The target is a regulatory protein from Erwiniaceae.

Target sequence: MTSENYFIWRADLKSAYDNGSGIAHITRVIEQQLKELELDFYSLFIRHPVPFTRPKTFLYSNYPQNWLEHYWREDFYQLDPVLKICSVPGKVWLWDDEDLSSGQRVFDDARIHGIYHGISCSVMASNRSVGILSMSTANALKNIVLTPEIELKIQYISELTMAALIDINDISMATTKLDLSERELEVLKWTAEGKTSAEISLILSISQNTVNFHQKKMQKRFNAPNKTQIASYAAAIGLI

Starting minibinder sequence: FVKPARLKGPNGRNIGEAFIISTAGMSIDEQIADLRRNIERARRLADETDDEEEREFYRLLAQSFERIIRELERER

Predicted structure:
């Protein structure tokens, strides 16, 4: 592909996302990209940054329903190499069977259900959710080659999909919001740096009682047992 | 097709929730019917929980399903 053809494709894809609204539209754009790449399936796995111990997770897919039922029945999300390898945002991974150990069973069973070869891409959205887009084929004989063009395309498709989901306020992107005033944010930033209430009082030139008030208010609003948890949540969702 | 699933740790302990959304092999009418069932389930879960954050999440989930139904009805 020439660089001119790539930039035309890039502009056309952006326009395709912008010319519609709603989740059905977003999935149709993804499915058109599958057709252009001569692939059959997509899977978009989305994981919220908080709560840390009970993450909200969403899956959009056109995988066969019997595969999805099998996947969850077998708890394959614990073994799935895609989720392990692509857990760090910015990863592009061409599926292979080498050195998968316990994850090999996931790919063996996927093949039984008609899912053979694929590529996965992880991205972080502006709300700090991580999305993992997988594109795969029902054709056992197809040879997917990870060229620079394919890598760039799946990355851009992934970025635009996550941005489009945010734009329509889809439930998969409806993370916890911390609507903080400028003063509350200042107090929280110094709390996250490990400053005591007395130190924050001096830094911000406000009373220690005022610092304590903001901290307790935030603890109550976010059902947090202490200031450390509030700071951890704020950092995880990108406020600080 | 919307299917909630519990995420389990190695010892079977609940470590989160997953929500599977798939349209493969379903007509528009079947998708709408499934979403209506899940709206009722989400509302019931919101009424049953003592956790305010969890209650609000289930209310938002039901609203999201209602929005998806309206999108699908426009495509009939």
């Amino acid at each position: 592909m020439t660089s001119e053809n790539y930039f035309i494709w890039r502009a056309d894809l952006k326009s395709a996302y912008d010319n519609g609204s709603g989740i059905a539209h977003i999935t149709r754009v993804i499915e058109q990209q599958l057709k252009e790449l001569e692939l059959d399936f997509y899977s978009l796995f989305i994981r919220h940054p908080v709560p840390f111990t009970r993450p909200k997770t969403f899956l959009y897919s056109n995988y066969p329903q019997n595969w999805l039922e099998h996947y969850w029945r077998e708890d394959f999300y614990q073994l799935d190499p895609v989720l392990k390898i692509c857990s760090v945002p910015g990863k592009v991974w061409l599926w292979d069977d080498e050195d998968l150990s316990s994850g090999q069973r996931v790919f063996d069973d996927a093949r039984i259900h008609g899912i053979y070869h694929g590529i996965s891409c992880s991205v972080m959205a502006s709300n700090r959710s991580v999305g993992i887009l997988s594109m795969s084929t029902a054709n056992a004989l197809k040879n997917i080659v990870l060229t620079p063009e394919i890598e760039l395309k799946i990355q851009y498709i992934s970025e635009l999909t996550m941005a489009a989901l945010i734009d329509i306020n889809d439930i998969s992107m409806a993370t916890t919001k911390l609507d903080l005033s400028e003063r509350e944010l200042e107090v929280l930033k110094w709390t996250a740096e490990g400053k005591t209430s007395a130190e924050i009082s001096l830094i911000l030139s406000i009373s220690q009682n005022t610092v304590n008030f903001h901290q307790k208010k935030m603890q109550k609003r976010f059902n947090a047992p202490n200031k450390t948890q509030i700071a951890s949540y704020a950092a995880a969702i990108g406020l600080i | 097709f919307v299917k909630p699933a519990r995420l389990k740790g190695p010892n079977g302990r609940n470590i989160g929730e997953a929500f599977i959304i798939s349209t493969a092999g379903m007509s528009i009418d079947e998708q709408i019917a499934d979403l209506r069932r899940n709206i009722e389930r989400a509302r019931r879960l919101a009424d049953e929980t003592d956790d305010e954050e969890e209650r609000e999440f289930y209310r938002l989930l039901a609203q999201s399903f209602e929005r998806i139904i309206r999108e699908l009805e426009r495509e009939r």

All structures, and the effect of every sequence change, are inferred from computer predictions rather than measured.

With Ala5Phe/Ser64Val/Arg67Gln, the binder likely ranks below the starting design, our first baseline. Originally, Ala5 rests against target Trp72, while helix residues Ser64 and Arg67 meet target Ile171 and graze Asn169, respectively. Phenylalanine may crowd Trp72, but the new design cannot be placed reliably, so the cause is uncertain.

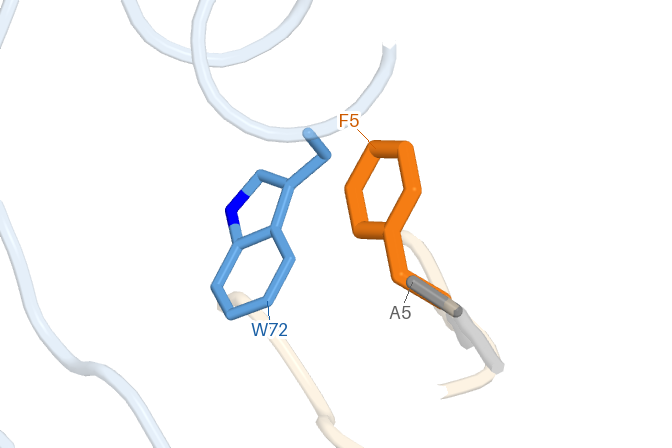
Ala5Phe beside target Trp72, with the old side chain gray, the new one orange and the target blue. In every panel, a dashed line is a polar contact in that particular model; the text follows the consensus of the predictions, so the two can differ.

Following Ile15Thr/Ile21Met/Leu60His, the complex shows impaired predicted binding. In the baseline, Ile21 pairs its backbone with target Leu59 and Ser61 and leans on Tyr60; Ile15 and Leu60 make only glancing contact. Making those two more polar may be costly, though no dependable structure shows how.

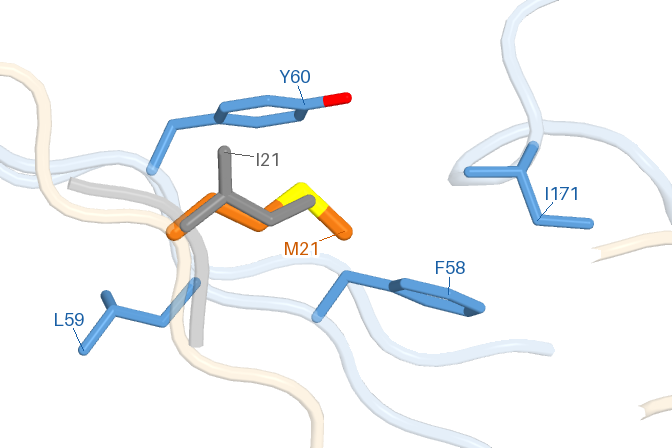
Ile21Met with target Phe58, Leu59, Tyr60 and Ile171.

Within the binder, the Phe1Gln/Glu75Tyr change decreases predicted affinity. It removes both a ring that lies against target Gln65 and a charge that forms a salt bridge with target Arg28. Either loss could matter, and the new contacts are unresolved.

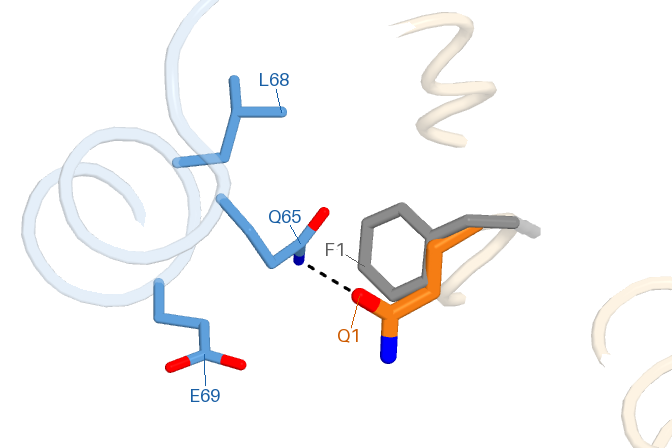
Phe1Gln with target Gln65, Leu68 and Glu69.

The outcome of Glu17Asp/Ile21Met/Leu60Phe is no real change in predicted binding. The shorter Asp17 loses the salt bridge to target Lys56. Met21 keeps the backbone pairing and adds target Phe58, while Phe60 settles against target Ile171 and Ala174. Gains and losses may cancel, and the baseline stays.

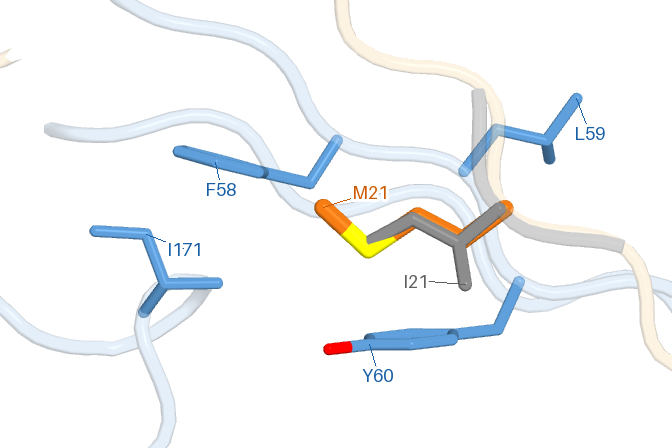
Ile21Met near target Phe58, Leu59, Tyr60 and Ile171.

Variant Phe57Gln/Arg67His/Glu71Asp is predicted to be affinity-lowering. Baseline Phe57 covers target Lys56, Phe58 and Ile171, and Glu71 hydrogen-bonds to the backbone of target Ile23. Glutamine plausibly suits the largely nonpolar patch less well, but with three swaps and no trustworthy placement, blame remains open.

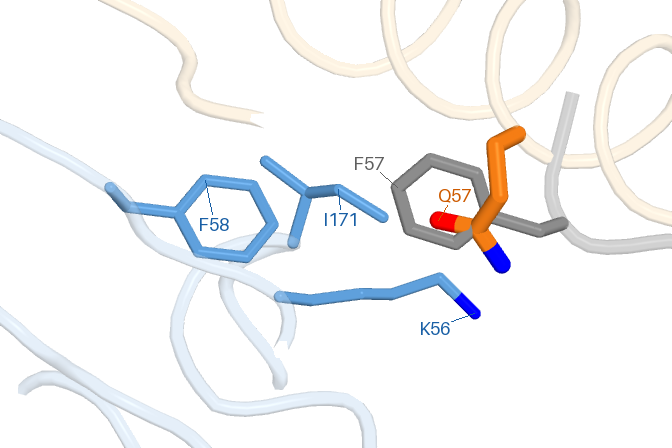
Phe57Gln with target Lys56, Phe58 and Ile171.

With Ser22Arg/Ser64Gly/Glu71Met, the binder likely ranks below the baseline. The swaps remove the groups through which Ser22 and Glu71 bond to the target backbone at Ser61 and Ile23, and glycine may loosen the binder's helix. How this design would dock is unclear.

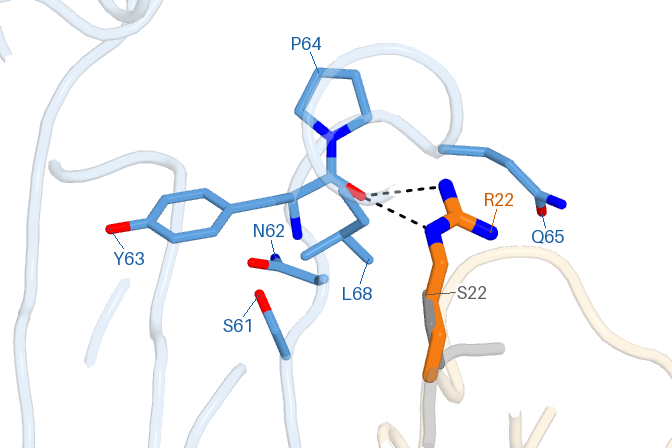
Ser22Arg with target Ser61 through Gln65 and Leu68.

Following Glu17Tyr, the complex shows essentially unchanged predicted binding. Tyrosine trades the salt bridge with target Lys56 for packing and a hydrogen bond with Arg54. Nearby, binder Phe19 gains contact with target Ile171 but loses a backbone bond to Thr57. The exchange appears even and is not kept.

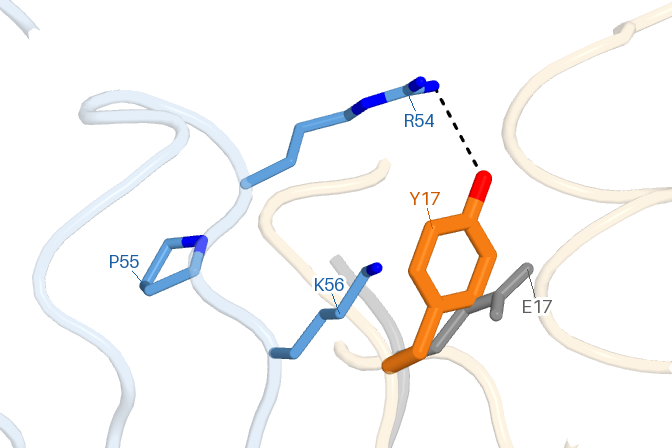
Glu17Tyr with target Arg54, Pro55 and Lys56.

Within the binder, the Leu7Val/Leu61Phe change lowers expected affinity. Baseline Leu7 nestles against target Trp72 and Tyr77, and Leu61 against target Ile171. Valine may fall short of the rings, or phenylalanine may be too bulky; no reliable structure separates these possibilities.

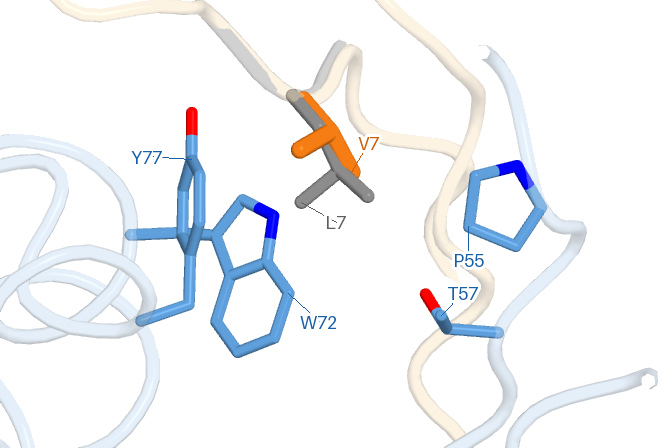
Leu7Val with target Pro55, Thr57, Trp72 and Tyr77.

The outcome of Leu61Lys is a predicted loss of binding. This lone swap puts a charge where leucine met target Ile171. Although the new arrangement is uncertain, burying a charge against a hydrocarbon side chain is generally costly, suggesting that this position needs to be nonpolar.

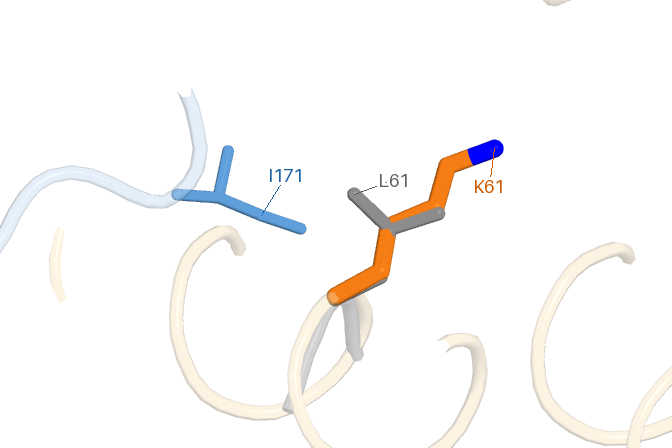
Leu61Lys beside target Ile171.

Variant Glu17Thr is predicted to be affinity-preserving. Threonine keeps the backbone bond to target Thr57 but gives up the Lys56 salt bridge, while binder Phe1 picks up target Leu68 and Glu69. The baseline stays, but three different replacements now suggest that this salt bridge is dispensable.

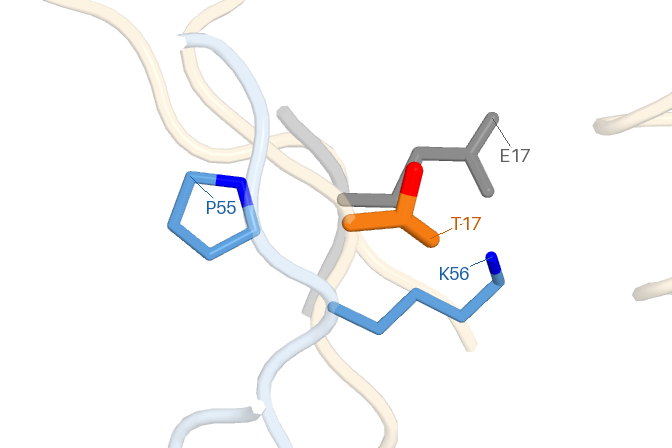
Glu17Thr with target Pro55 and Lys56.

With Arg6Pro/Glu71Asp, the binder likely ranks alongside the baseline. Arg6 only brushed target Tyr77, whereas the backbone of Pro6 bonds to Trp72. The shorter Asp71 loses the bond to target Ile23. Neither is kept, but tolerance of Asp71 here hints that its earlier companions, Phe57Gln or Arg67His, caused that setback.

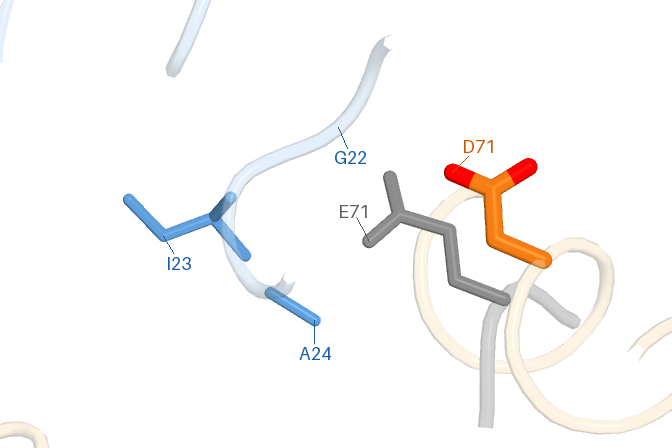
Glu71Asp with target Gly22, Ile23 and Ala24.

Following Phe1Glu/Gly16Trp/Phe19Met, the complex shows severely impaired predicted binding. The binder loses the rings that meet target Gln65 and Phe58, and gains a large side chain where Gly16 skims target Arg54 and Pro55. Lost packing and crowding are both plausible, but no credible placement emerges to check them.

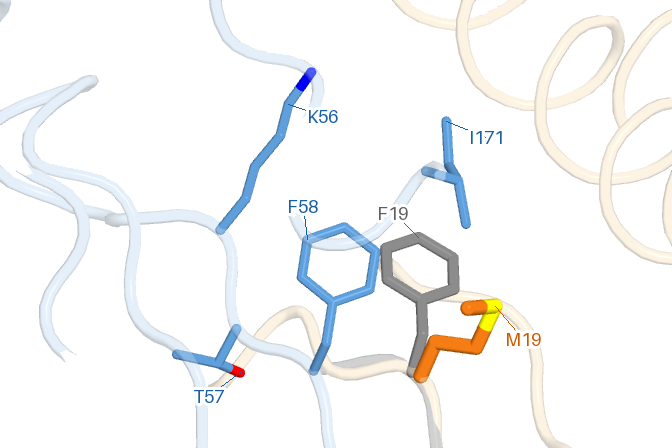
Phe19Met with target Lys56, Thr57, Phe58 and Ile171.

Within the binder, the Ile21Tyr change increases predicted affinity. Tyrosine preserves the backbone bonds to target Leu59 and Ser61 and the contact with Tyr60, and also reaches Ile23. Binder Phe1 gains target Leu68 as well. The larger ring probably bridges more nonpolar surface without disturbing the paired strands. This design becomes the baseline.

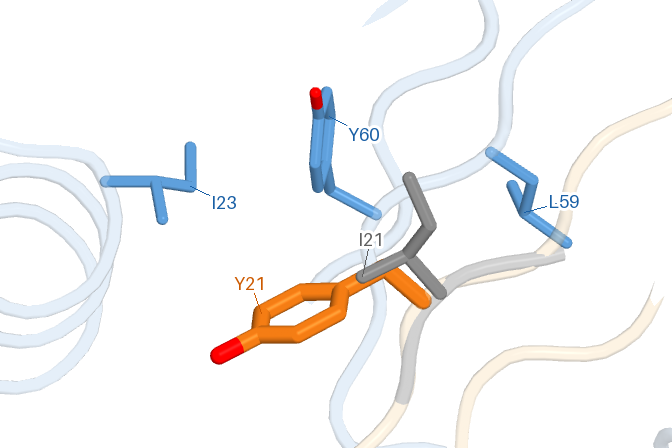
Ile21Tyr with target Ile23, Leu59 and Tyr60.

The outcome of Ala5Ile/Ser22Asn is a large gain in predicted binding. Ile5 offers target Trp72 more nonpolar surface than alanine. Where Ser22 bonded to the backbone of target Ser61, Asn22 also bonds to that residue's side chain, the Tyr63 backbone and Gln65, and touches Leu68. An amide both donates and accepts hydrogen bonds, which seems to suit this polar stretch. Binder Lys8 also gains a salt bridge with target Asp75. Both swaps carry forward, their separate contributions unknown.

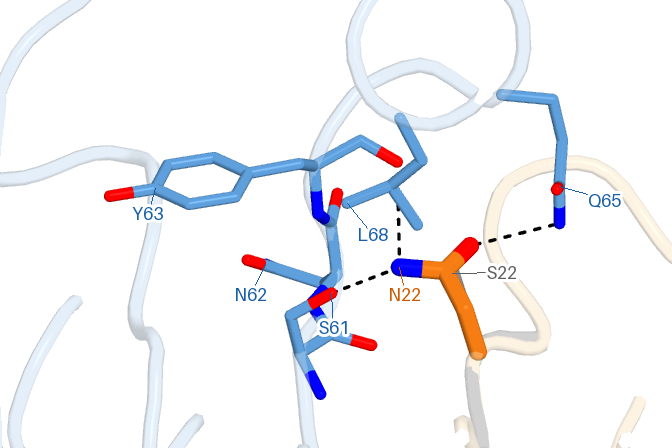
Ser22Asn with target Ser61, Asn62, Tyr63, Gln65 and Leu68.

Variant Asn11Asp/Ile68Glu is computed to be affinity-preserving. Binder position 11 makes no lasting contact either way. Glu68 retains isoleucine's contact with target Ile23 and bonds to the backbone there and at Ala24, but binder Glu71 and Asn22 lose their bonds to target Ile23 and Gln65, respectively. New bonds seem merely to replace old ones, and the baseline stays.

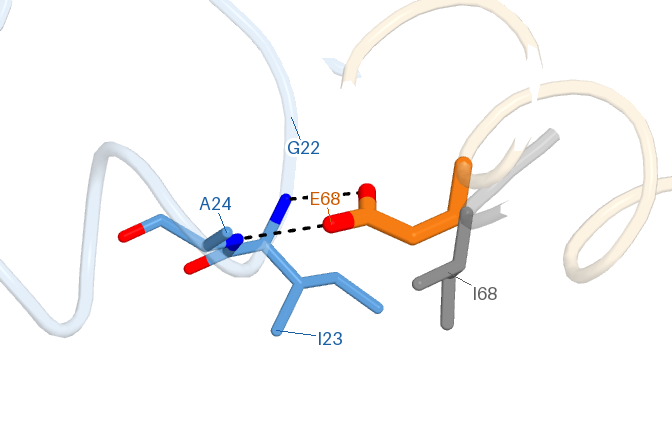
Ile68Glu with target Gly22, Ile23 and Ala24.

With Ile5Val/Glu17Trp/Thr23Met, the binder likely ranks above the baseline. Val5 still meets target Trp72, and Met23, like threonine, hardly engages the target. Trp17 keeps the backbone pairing with target Thr57, extends it to Pro55 and lies against Arg54, though some contacts lapse, including binder Ile20's with target Leu59. An indole suits arginine's flat, charged group, but tyrosine reached Arg54 without benefit, and tryptophan is not tested alone. All three swaps are kept.

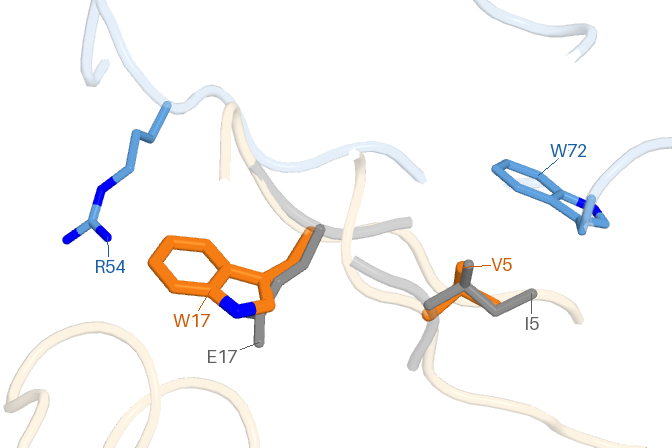
Glu17Trp and Ile5Val with target Arg54 and Trp72.

Following Gly16Ala/Glu53Pro, the complex shows greatly impaired predicted binding. Binder Glu53's salt bridge with target Arg54 disappears, and the binder docks differently, moving position 16 from target Arg54 and Pro55 to Tyr60. The added methyl may not fit the original site, or proline may distort the binder's helix. Both swaps are dropped.

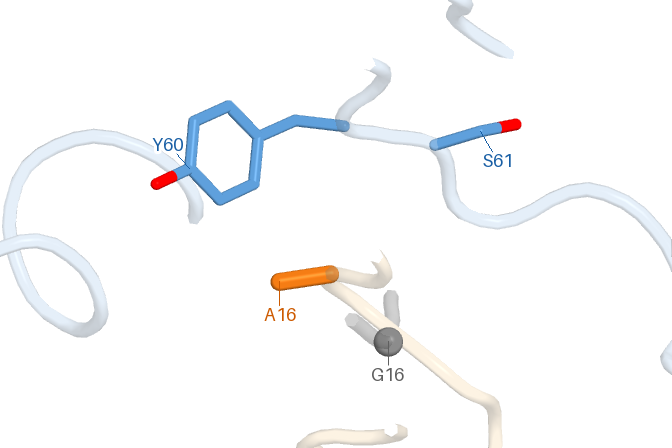
Gly16Ala with target Tyr60 and Ser61, the old binder laid onto the new pose.

The best design overall carries Ala5Val/Glu17Trp/Ile21Tyr/Ser22Asn/Thr23Met and is predicted to bind far better than the start, with a confidently modelled interface.

Final sequence: FVKPVRLKGPNGRNIGWAFIYNMAGMSIDEQIADLRRNIERARRLADETDDEEEREFYRLLAQSFERIIRELERER

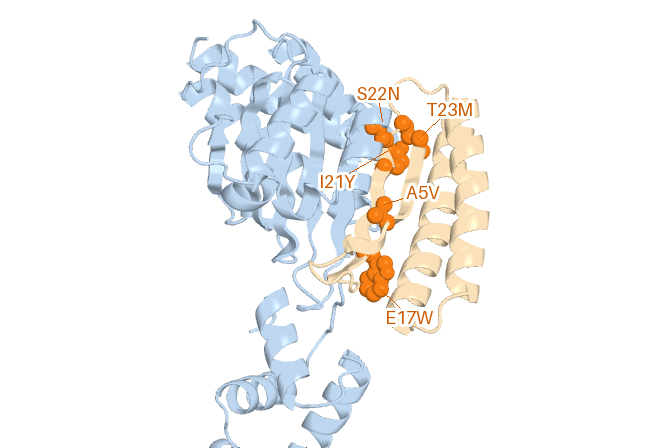
The final complex, with the target pale blue, the binder pale orange and side chains that differ from the start as orange spheres.

Against this target, the predictions favor a binder strand whose positions 17, 19 and 21 pair with the target backbone from Pro55 to Ser61. The clearest side-chain preference is tyrosine at 21, spanning target Ile23 and Tyr60. Asparagine at 22, bonding around target Ser61 and Tyr63, and tryptophan at the otherwise tolerant position 17 belong to favored combinations, as does valine or isoleucine at 5 against target Trp72.

Around that strand, the favored designs retain nonpolar cover: binder Leu7 on target Trp72 and Tyr77, binder Phe19 and Phe57 on target Phe58, and binder Leu61 on target Ile171. The best also keeps its Phe1 beside target Gln65 and offers opposite charges to target Arg28, Arg54 and Asp75, though these contacts are not tested singly.

The predictions argue most directly against lysine at binder position 61. With less certainty, because the swaps come in groups, they also discourage enlarging Gly16, removing the binder's contacting phenylalanines, placing phenylalanine at 5 or arginine at 22, and putting proline or glycine into the contacting helix.